# Side-chain changes in a minibinder against an HTH luxR-type domain-containing protein

The target was an HTH luxR-type domain-containing protein from Nitrososphaerota.

Target sequence: MNDVEFLNQLLMLNPALRFSGLVEKSGHLNASVIREGISEHLKGRNPEISYSQSAYIVDLRKIFENELGTLNSVIYIYDKVIMFSIPIRNHIVVISADRNIEIDTVFKQVQSFIKNSEAELDFELGVKSISQEKRESVRNLYDSGISEEMIAEQVDLNLATIKSLIKTITTNSK

Starting binder sequence: STERERLARRAAEDAPRFRALMERLEGEYLIEIQRIEEGLFRVQVHDADGNVTEFLMSEEAVLAIQ

Predicted structure:
């Protein structure tokens, strides 16, 4: 399941969800899915600031994890909107919902789906982050008949990642 | 640089096309936004009839969608 598929399925959990996004640890947007109406709340550069803050706030709270355990989520309750910020290994899942939701119910739906999807999603995000230079090297080695195991060793990527990259190459080449 | 120039031209052409579509949309819609490379996004708009229209957009333009 790729990033956009994940974000789509996330929105389908509940009709009150209007926005889902994947934000890198740096605060940069990786992908998002927007259902109508989301743009009516934040204007100008404020969406960019909100993405950056979602990553920064999670990072600030990490100092307490030795005592409190892993930070699972941040919930923002505004008069007009509810926002969830749910960290995964290397990204933050950001979600916007209508204010008139049953917060506990909707949050549990969202968190359960993310938890069940996290391992596959994190793998796909890792594959997506691979440089075009490395992708080209994998393609050239594959086209030259080099085994997947040797390609992995030569470009310093794990075998599962090489298999995923090659699957993409062979699917698109047909 | 030629490929970057081609993509920048496509994104510039697509920006008014995106705005025009959004002004005429009726009913529910869904906007999928996916970074395909640094500063460049694929945007796909799903309308109420199931039609999908694709645009190439800069990061600045994408962030304006909110």
């Amino acid at each position: 399941m790729n990033d956009v598929e994940f974000l789509n399925q996330l929105l389908m959990l509940n009709p009150a969800l209007r926005f889902s996004g994947l934000v890198e640890k740096s605060g940069h947007l990786n992908a998002s899915v927007i259902r109508e109406g989301i743009s009516e709340h934040l204007k100008g550069r404020n969406p960019e600031i909100s993405y950056s803050q979602s990553a920064y706030i999670v990072d600030l709270r990490k100092i307490f994890e030795n005592e409190l355990g892993t930070l699972n989520s941040v919930i923002y309750i505004y008069d007009k909107v509810i926002m969830f910020s749910i960290p995964i290994r290397n990204h933050i899942v950001v979600i916007s919902a209508d204010r008139n939701i049953e917060i506990d119910t909707v949050f549990k739906q969202v968190q359960s789906f993310i938890k069940n999807s996290e391992a596959e999603l994190d793998f796909e995000l890792g594959v997506k982050s691979i440089s075009q230079e490395k992708r080209e090297s994998v393609r050239n080695l594959y086209d030259s008949g080099i085994s997947e195991e040797m390609i992995a060793e030569q470009v310093d990527l794990n075998l599962a990642t090489i298999k995923s990259l090659i699957k993409t190459i062979t699917t698109n080449s047909k | 640089s030629t490929e970057r120039e081609r993509l920048a031209r496509r994104a510039a052409e697509d920006a008014p096309r995106f705005r025009a579509l959004m002004e005429r949309l009726e009913g529910e819609y869904l906007i999928e936004i996916q970074r395909i490379e640094e500063g460049l996004f694929r945007v796909q708009v799903h309308d109420a009839d199931g039609n999908v229209t694709e645009f190439l957009m800069s990061e600045e333009a994408v962030l304006a969608i909110q």

All structures and outcomes here were computed by prediction, and none was measured in an assay.

## The first strand and its surroundings

The first trial combined R35K/E59H. Binder Arg35, on the first strand, formed a salt bridge with target Glu24 and hydrogen bonds with target Leu29, Asn30 and Lys128, while Glu59, on the second helix, only grazed target His28. The pair was predicted to be deleterious. Lysine kept the salt bridge but lost the bond to the Leu29 backbone, histidine brushed target Glu48, and packing loosened elsewhere. Neither change could be blamed alone.

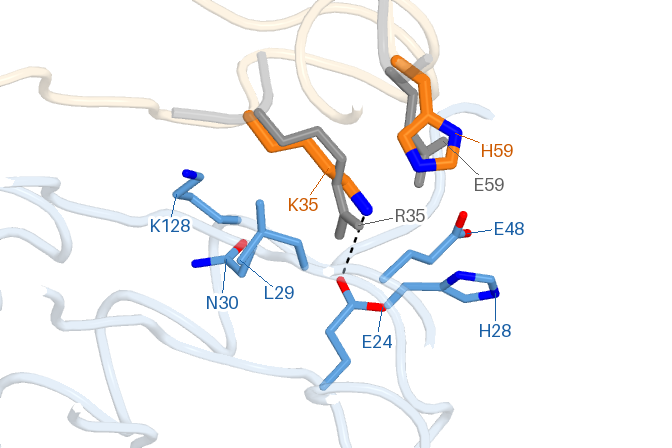
R35K/E59H near target Glu24, Leu29, Asn30 and Glu48, with old side chains in gray, new ones in orange and target residues in blue. Each close-up shows one of several predicted models, with close polar atoms joined by dashes; a bond that most other predictions lack is treated as absent in the text.

F41M replaced a phenylalanine on the binder's second strand that rested against target Leu29. It was predicted to destabilize the complex. Methionine made only glancing contact with target Leu29 and Asn30, suggesting that a flexible chain covered the leucine less well than a flat ring.

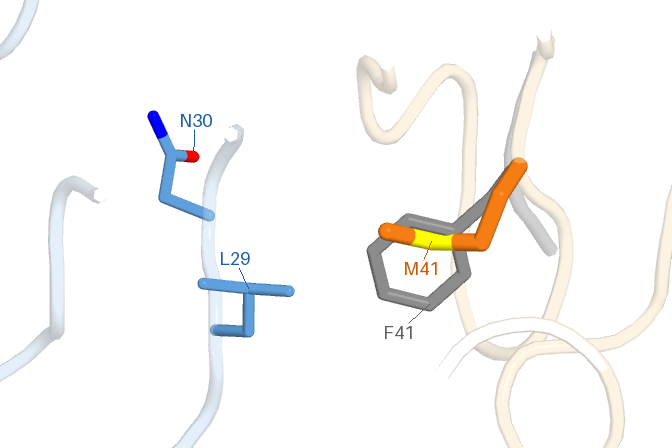
F41M beside target Leu29 and Asn30.

Q34M/Q66E altered two binder glutamines. Gln34 hydrogen-bonded to target Asp3 and touched Val4; the terminal Gln66 lay against target Ser39, Leu42 and Pro47 and bonded to the Leu42 backbone. The prediction was strongly deleterious, and the binder could no longer be placed reliably. Both changes removed a side-chain hydrogen-bond donor, although their shares of the loss could not be separated.

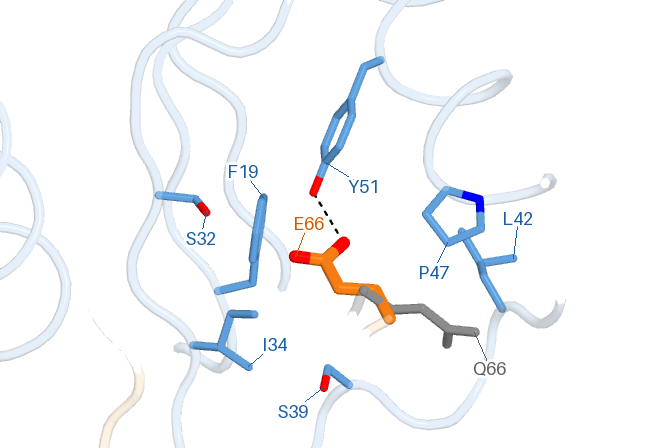
Q66E among target Ser39, Leu42, Pro47 and Tyr51.

E32A shortened a first-strand glutamate that contacted target Val4 and Val33 and hydrogen-bonded to Asn8. This change was predicted to be deleterious. Alanine scarcely reached the valines and lost the bond, probably leaving the space between the target's helix and strand underfilled.

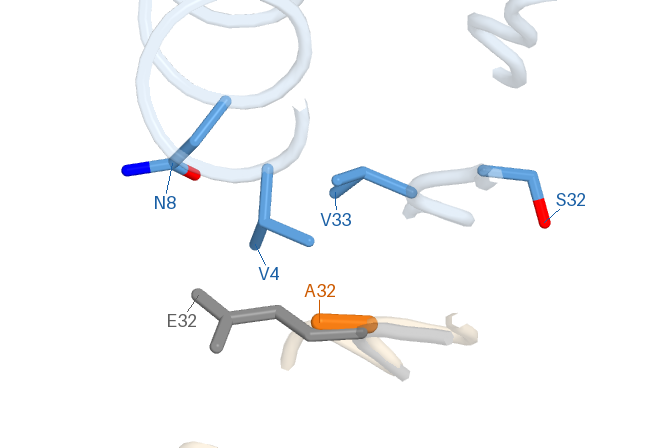
E32A facing target Val4, Asn8 and Val33.

With R35F, an aromatic ring replaced the binder arginine that engaged target Glu24, Leu29 and Asn30. A large destabilization was predicted, with no dependable binding geometry. Phenylalanine can supply neither a charge nor side-chain hydrogen bonds, which this site appeared to favor.

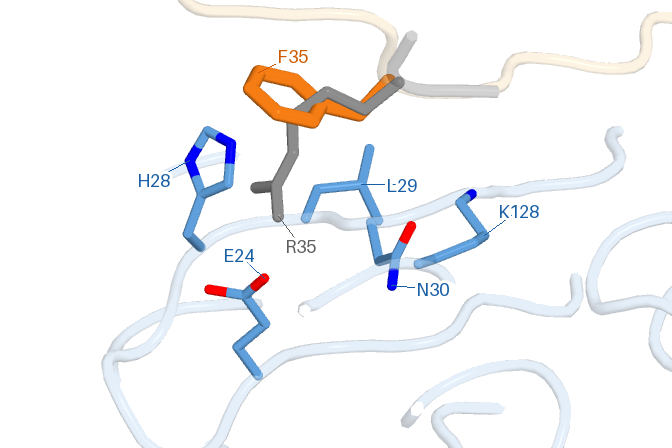
R35F near target Glu24, Leu29, Asn30 and Lys128.

Q34S placed a smaller polar residue where the binder's glutamine met target Asp3 and Val4. The change was predicted to stabilize the complex, and this design became the parent for the next trials. Serine gave up those contacts and hydrogen-bonded to target Lys128 instead. A short hydroxyl side chain may have fitted more easily beside the paired strands.

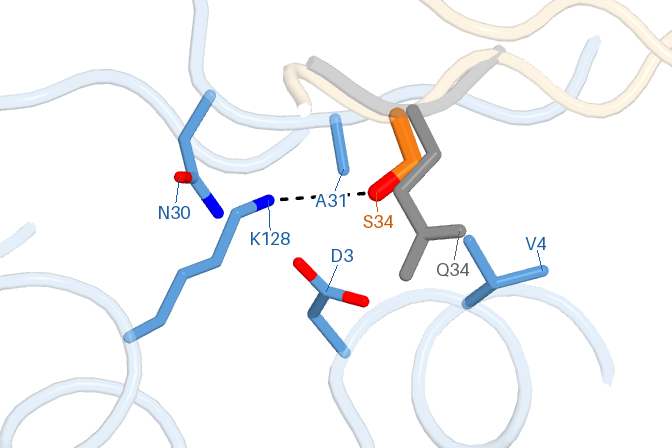
Q34S near target Asp3, Val4 and Lys128.

## The second helix and the strand beside it

L63N changed a leucine on the binder's second helix that leaned on target Glu48 and Tyr51. Its predicted effect was neutral, so the parent was retained. Asparagine hydrogen-bonded to both residues, plausibly compensating for the lost hydrophobic contact.

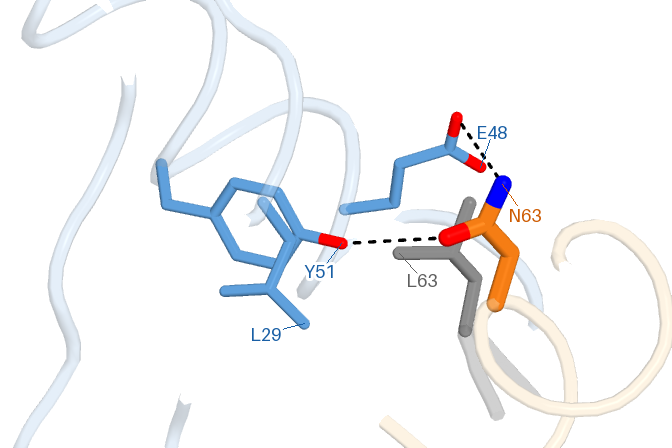
L63N beside target Leu29, Glu48 and Tyr51.

E32R/S34T reversed the charge of the binder residue touching target Val4 and Asn8, and added a methyl group to the serine bonded to target Lys128. Together they were predicted to be strongly deleterious, leaving the binder's placement uncertain. Arginine may have suited the valines poorly, or threonine may have crowded its site; the trial did not distinguish these possibilities.

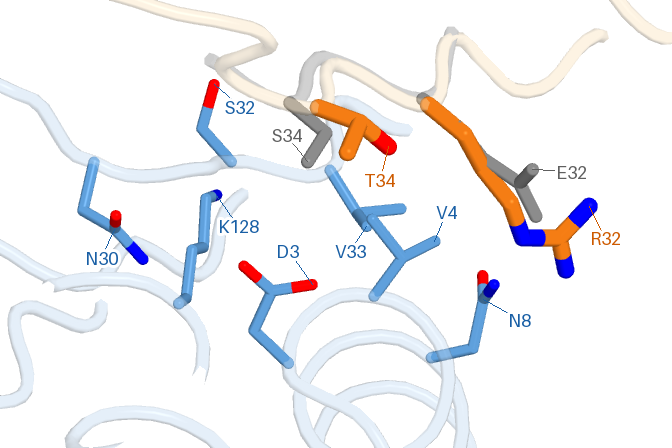
E32R/S34T, laid onto the parent's pose, near target Val4, Asn8 and Lys128.

E59R reversed the charge of a binder glutamate that made only marginal contact with target His28 and Leu29. It was predicted to destabilize the complex greatly, and no reliable arrangement emerged. Such faint contacts did not explain the size of the effect.

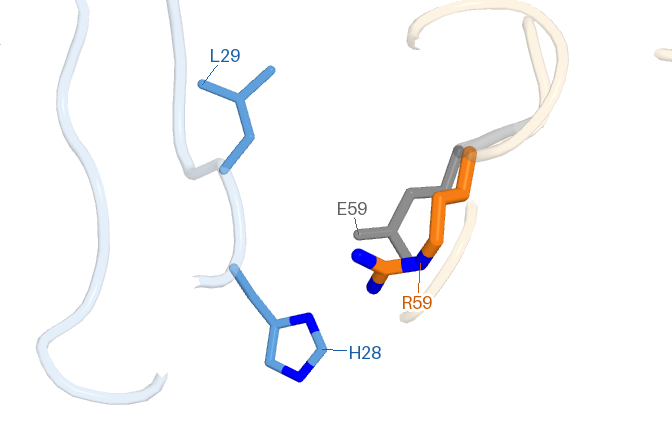
E59R, laid onto the parent's pose, beside target His28 and Leu29.

## The paired strand, its entry loop and the helices

Y29R/I33A changed two first-strand residues of the binder. Tyr29 lay against target Glu36 and paired with its backbone, while Ile33 paired with the backbone of target Ser32. The combination was predicted to be beneficial, and both changes were carried forward. The backbone pairing survived, and Arg29 still lay against Glu36. Nearby, binder Glu28 exchanged its like-charge approach to Glu36 for a salt bridge with target Arg35. Better charge matching may have helped, but neither change was tested alone.

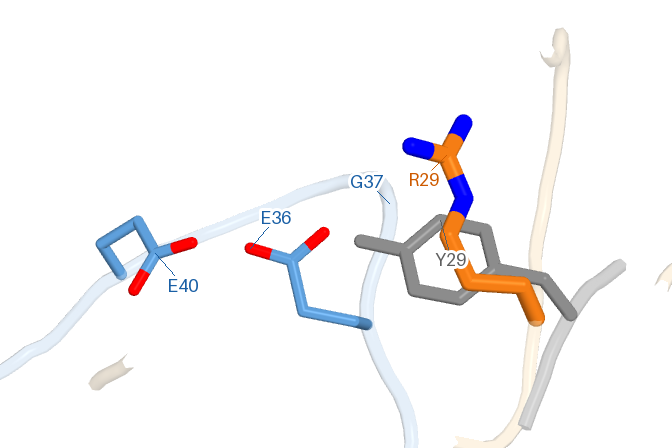
Y29R near target Glu36, Gly37 and Glu40.

P16E replaced a proline in the binder's first helix that had no lasting contact with the target. The change was predicted to be neutral and was not kept. Glutamate likewise stayed clear of the target, consistent with a position outside the interface.

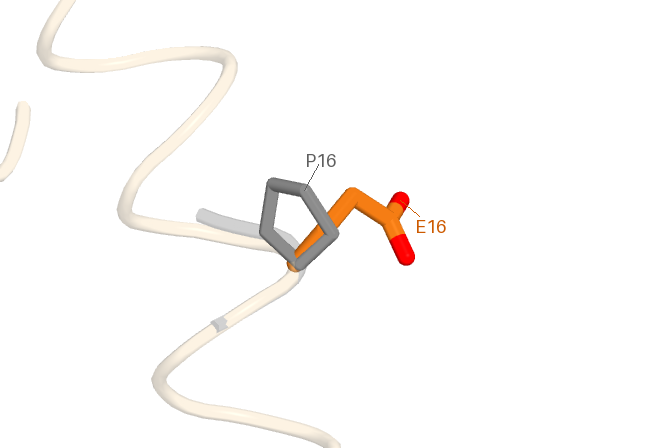
P16E, with no target residue close enough to be drawn.

E59V put a branched hydrophobic residue in place of the binder glutamate that skimmed target His28. The predicted effect was severely deleterious, and the complex had no well-defined arrangement. Again the contacts offered no explanation. Glu59 may have supported the binder's own helix or overall charge balance.

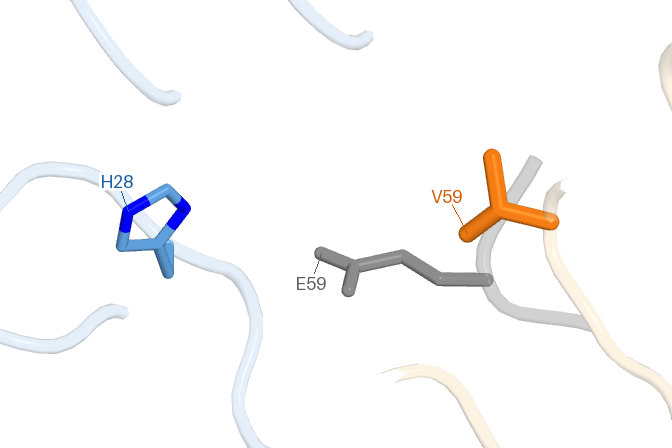
E59V, laid onto the parent's pose, beside target His28.

S34M replaced the binder serine, which in this parent hydrogen-bonded to both target Asp3 and Lys128. It was predicted to destabilize the complex. Methionine reached target Val4 but made neither bond. Since glutamine had also touched Val4 and fared worse than serine, a small polar group seemed more useful here than reach.

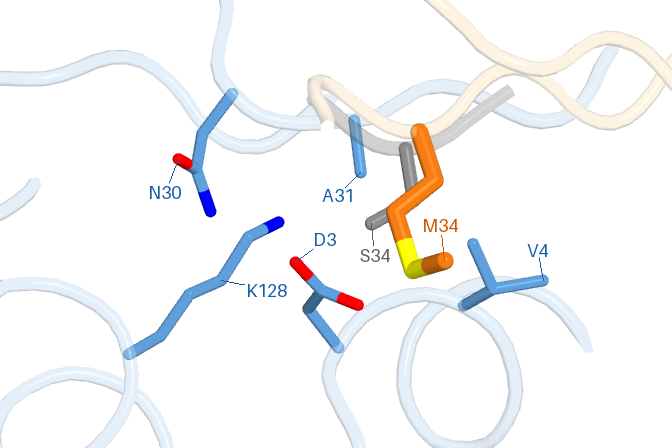
S34M near target Asp3, Val4 and Lys128.

E28K reversed the charge of the binder loop residue that formed a salt bridge with target Arg35. The prediction was neutral, and the parent stood. Lysine lost the bridge and only brushed target Glu36, which suggested that this bridge contributed little and was unlikely to account alone for the gain from Y29R/I33A.

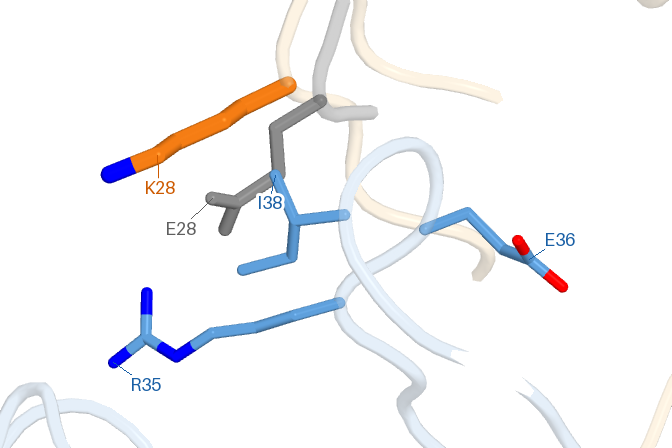
E28K near target Arg35, Glu36 and Ile38.

## The middle of the paired strand

E32W introduced a large aromatic residue where the binder's glutamate contacted target Val4 and Val33 and bonded to Asn8. This change was predicted to be beneficial and entered the parent. Tryptophan lost the hydrogen bond but settled against all of these residues. Its broad ring probably filled the partly hydrophobic space that alanine had left open.

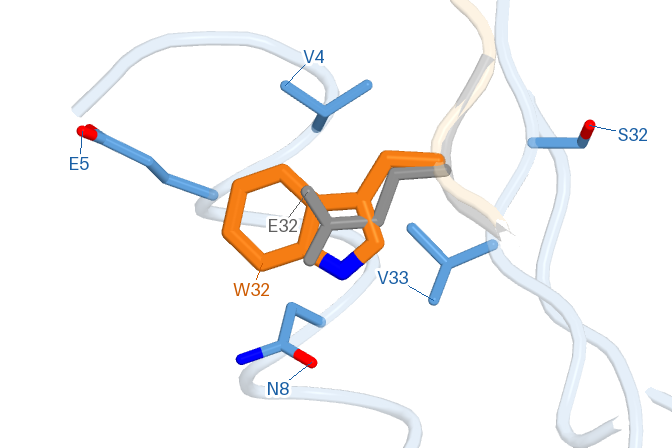
E32W among target Val4, Asn8 and Val33.

I31W enlarged the neighboring binder isoleucine, which paired with the backbone of target Ile34 and touched Glu36. The predicted outcome was deleterious, so isoleucine remained. Tryptophan preserved the pairing but traded contact with Glu36 for contact with Ile34. Adjacent strand residues point to opposite faces of a sheet, and this face may have accommodated a bulky ring less well.

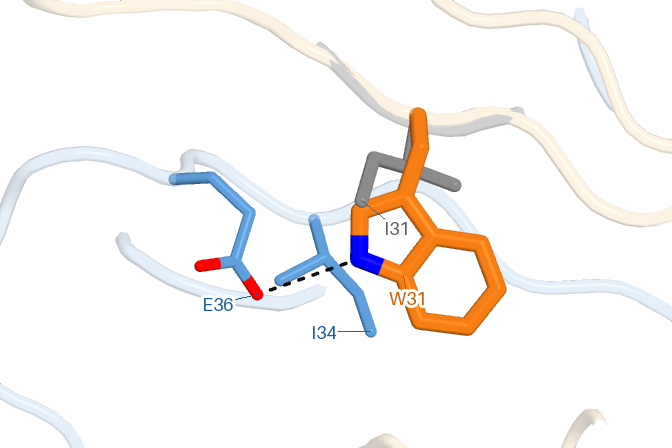
I31W beside target Ile34 and Glu36.

## The interface as a whole

The best design carried Y29R/E32W/I33A/Q34S. It was predicted to form a far more stable complex than the starting binder, with a confidently modelled interface.

Final binder sequence: STERERLARRAAEDAPRFRALMERLEGERLIWASRIEEGLFRVQVHDADGNVTEFLMSEEAVLAIQ

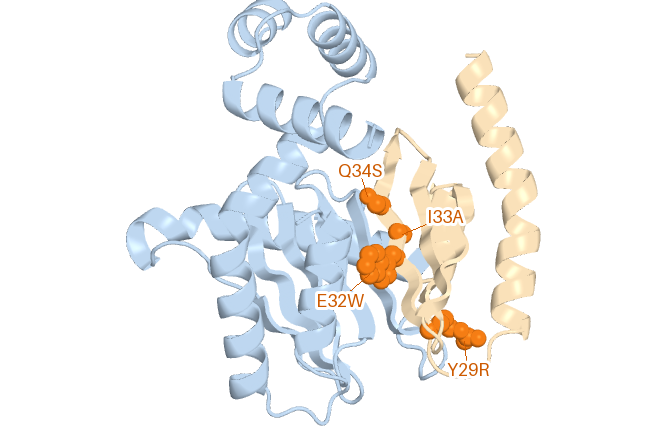
The whole final complex, with the target in pale blue, the binder in pale orange and side chains that differ from the start as orange spheres.

The predictions favored a binder that extended the target's sheet, with binder positions 29, 31, 33 and 35 pairing with the backbones of target Glu36, Ile34, Ser32 and Asn30. Along this strand, they favored a large aromatic residue at 32 against target Val4, Asn8 and Val33, a small hydroxyl at 34 for target Asp3 and Lys128, and arginine at 35 near the target Leu29 backbone. Isoleucine was preferred to tryptophan at 31, while Arg29 and Ala33 were supported only as a pair.

Beyond the strand, the predictions favored binder Phe41 against target Leu29 and retention of Glu59, despite its sparse contacts. Binder Gln66 ended against target Phe19 and Pro47 and bonded to Ser32 and Tyr51, but was never changed alone. Binder positions 16, 28 and 63 tolerated the alternatives tried. The binder residues to avoid, on these predictions, were tryptophan at 31, alanine at 32, methionine at 34 or 41, and especially phenylalanine at 35 and arginine or valine at 59.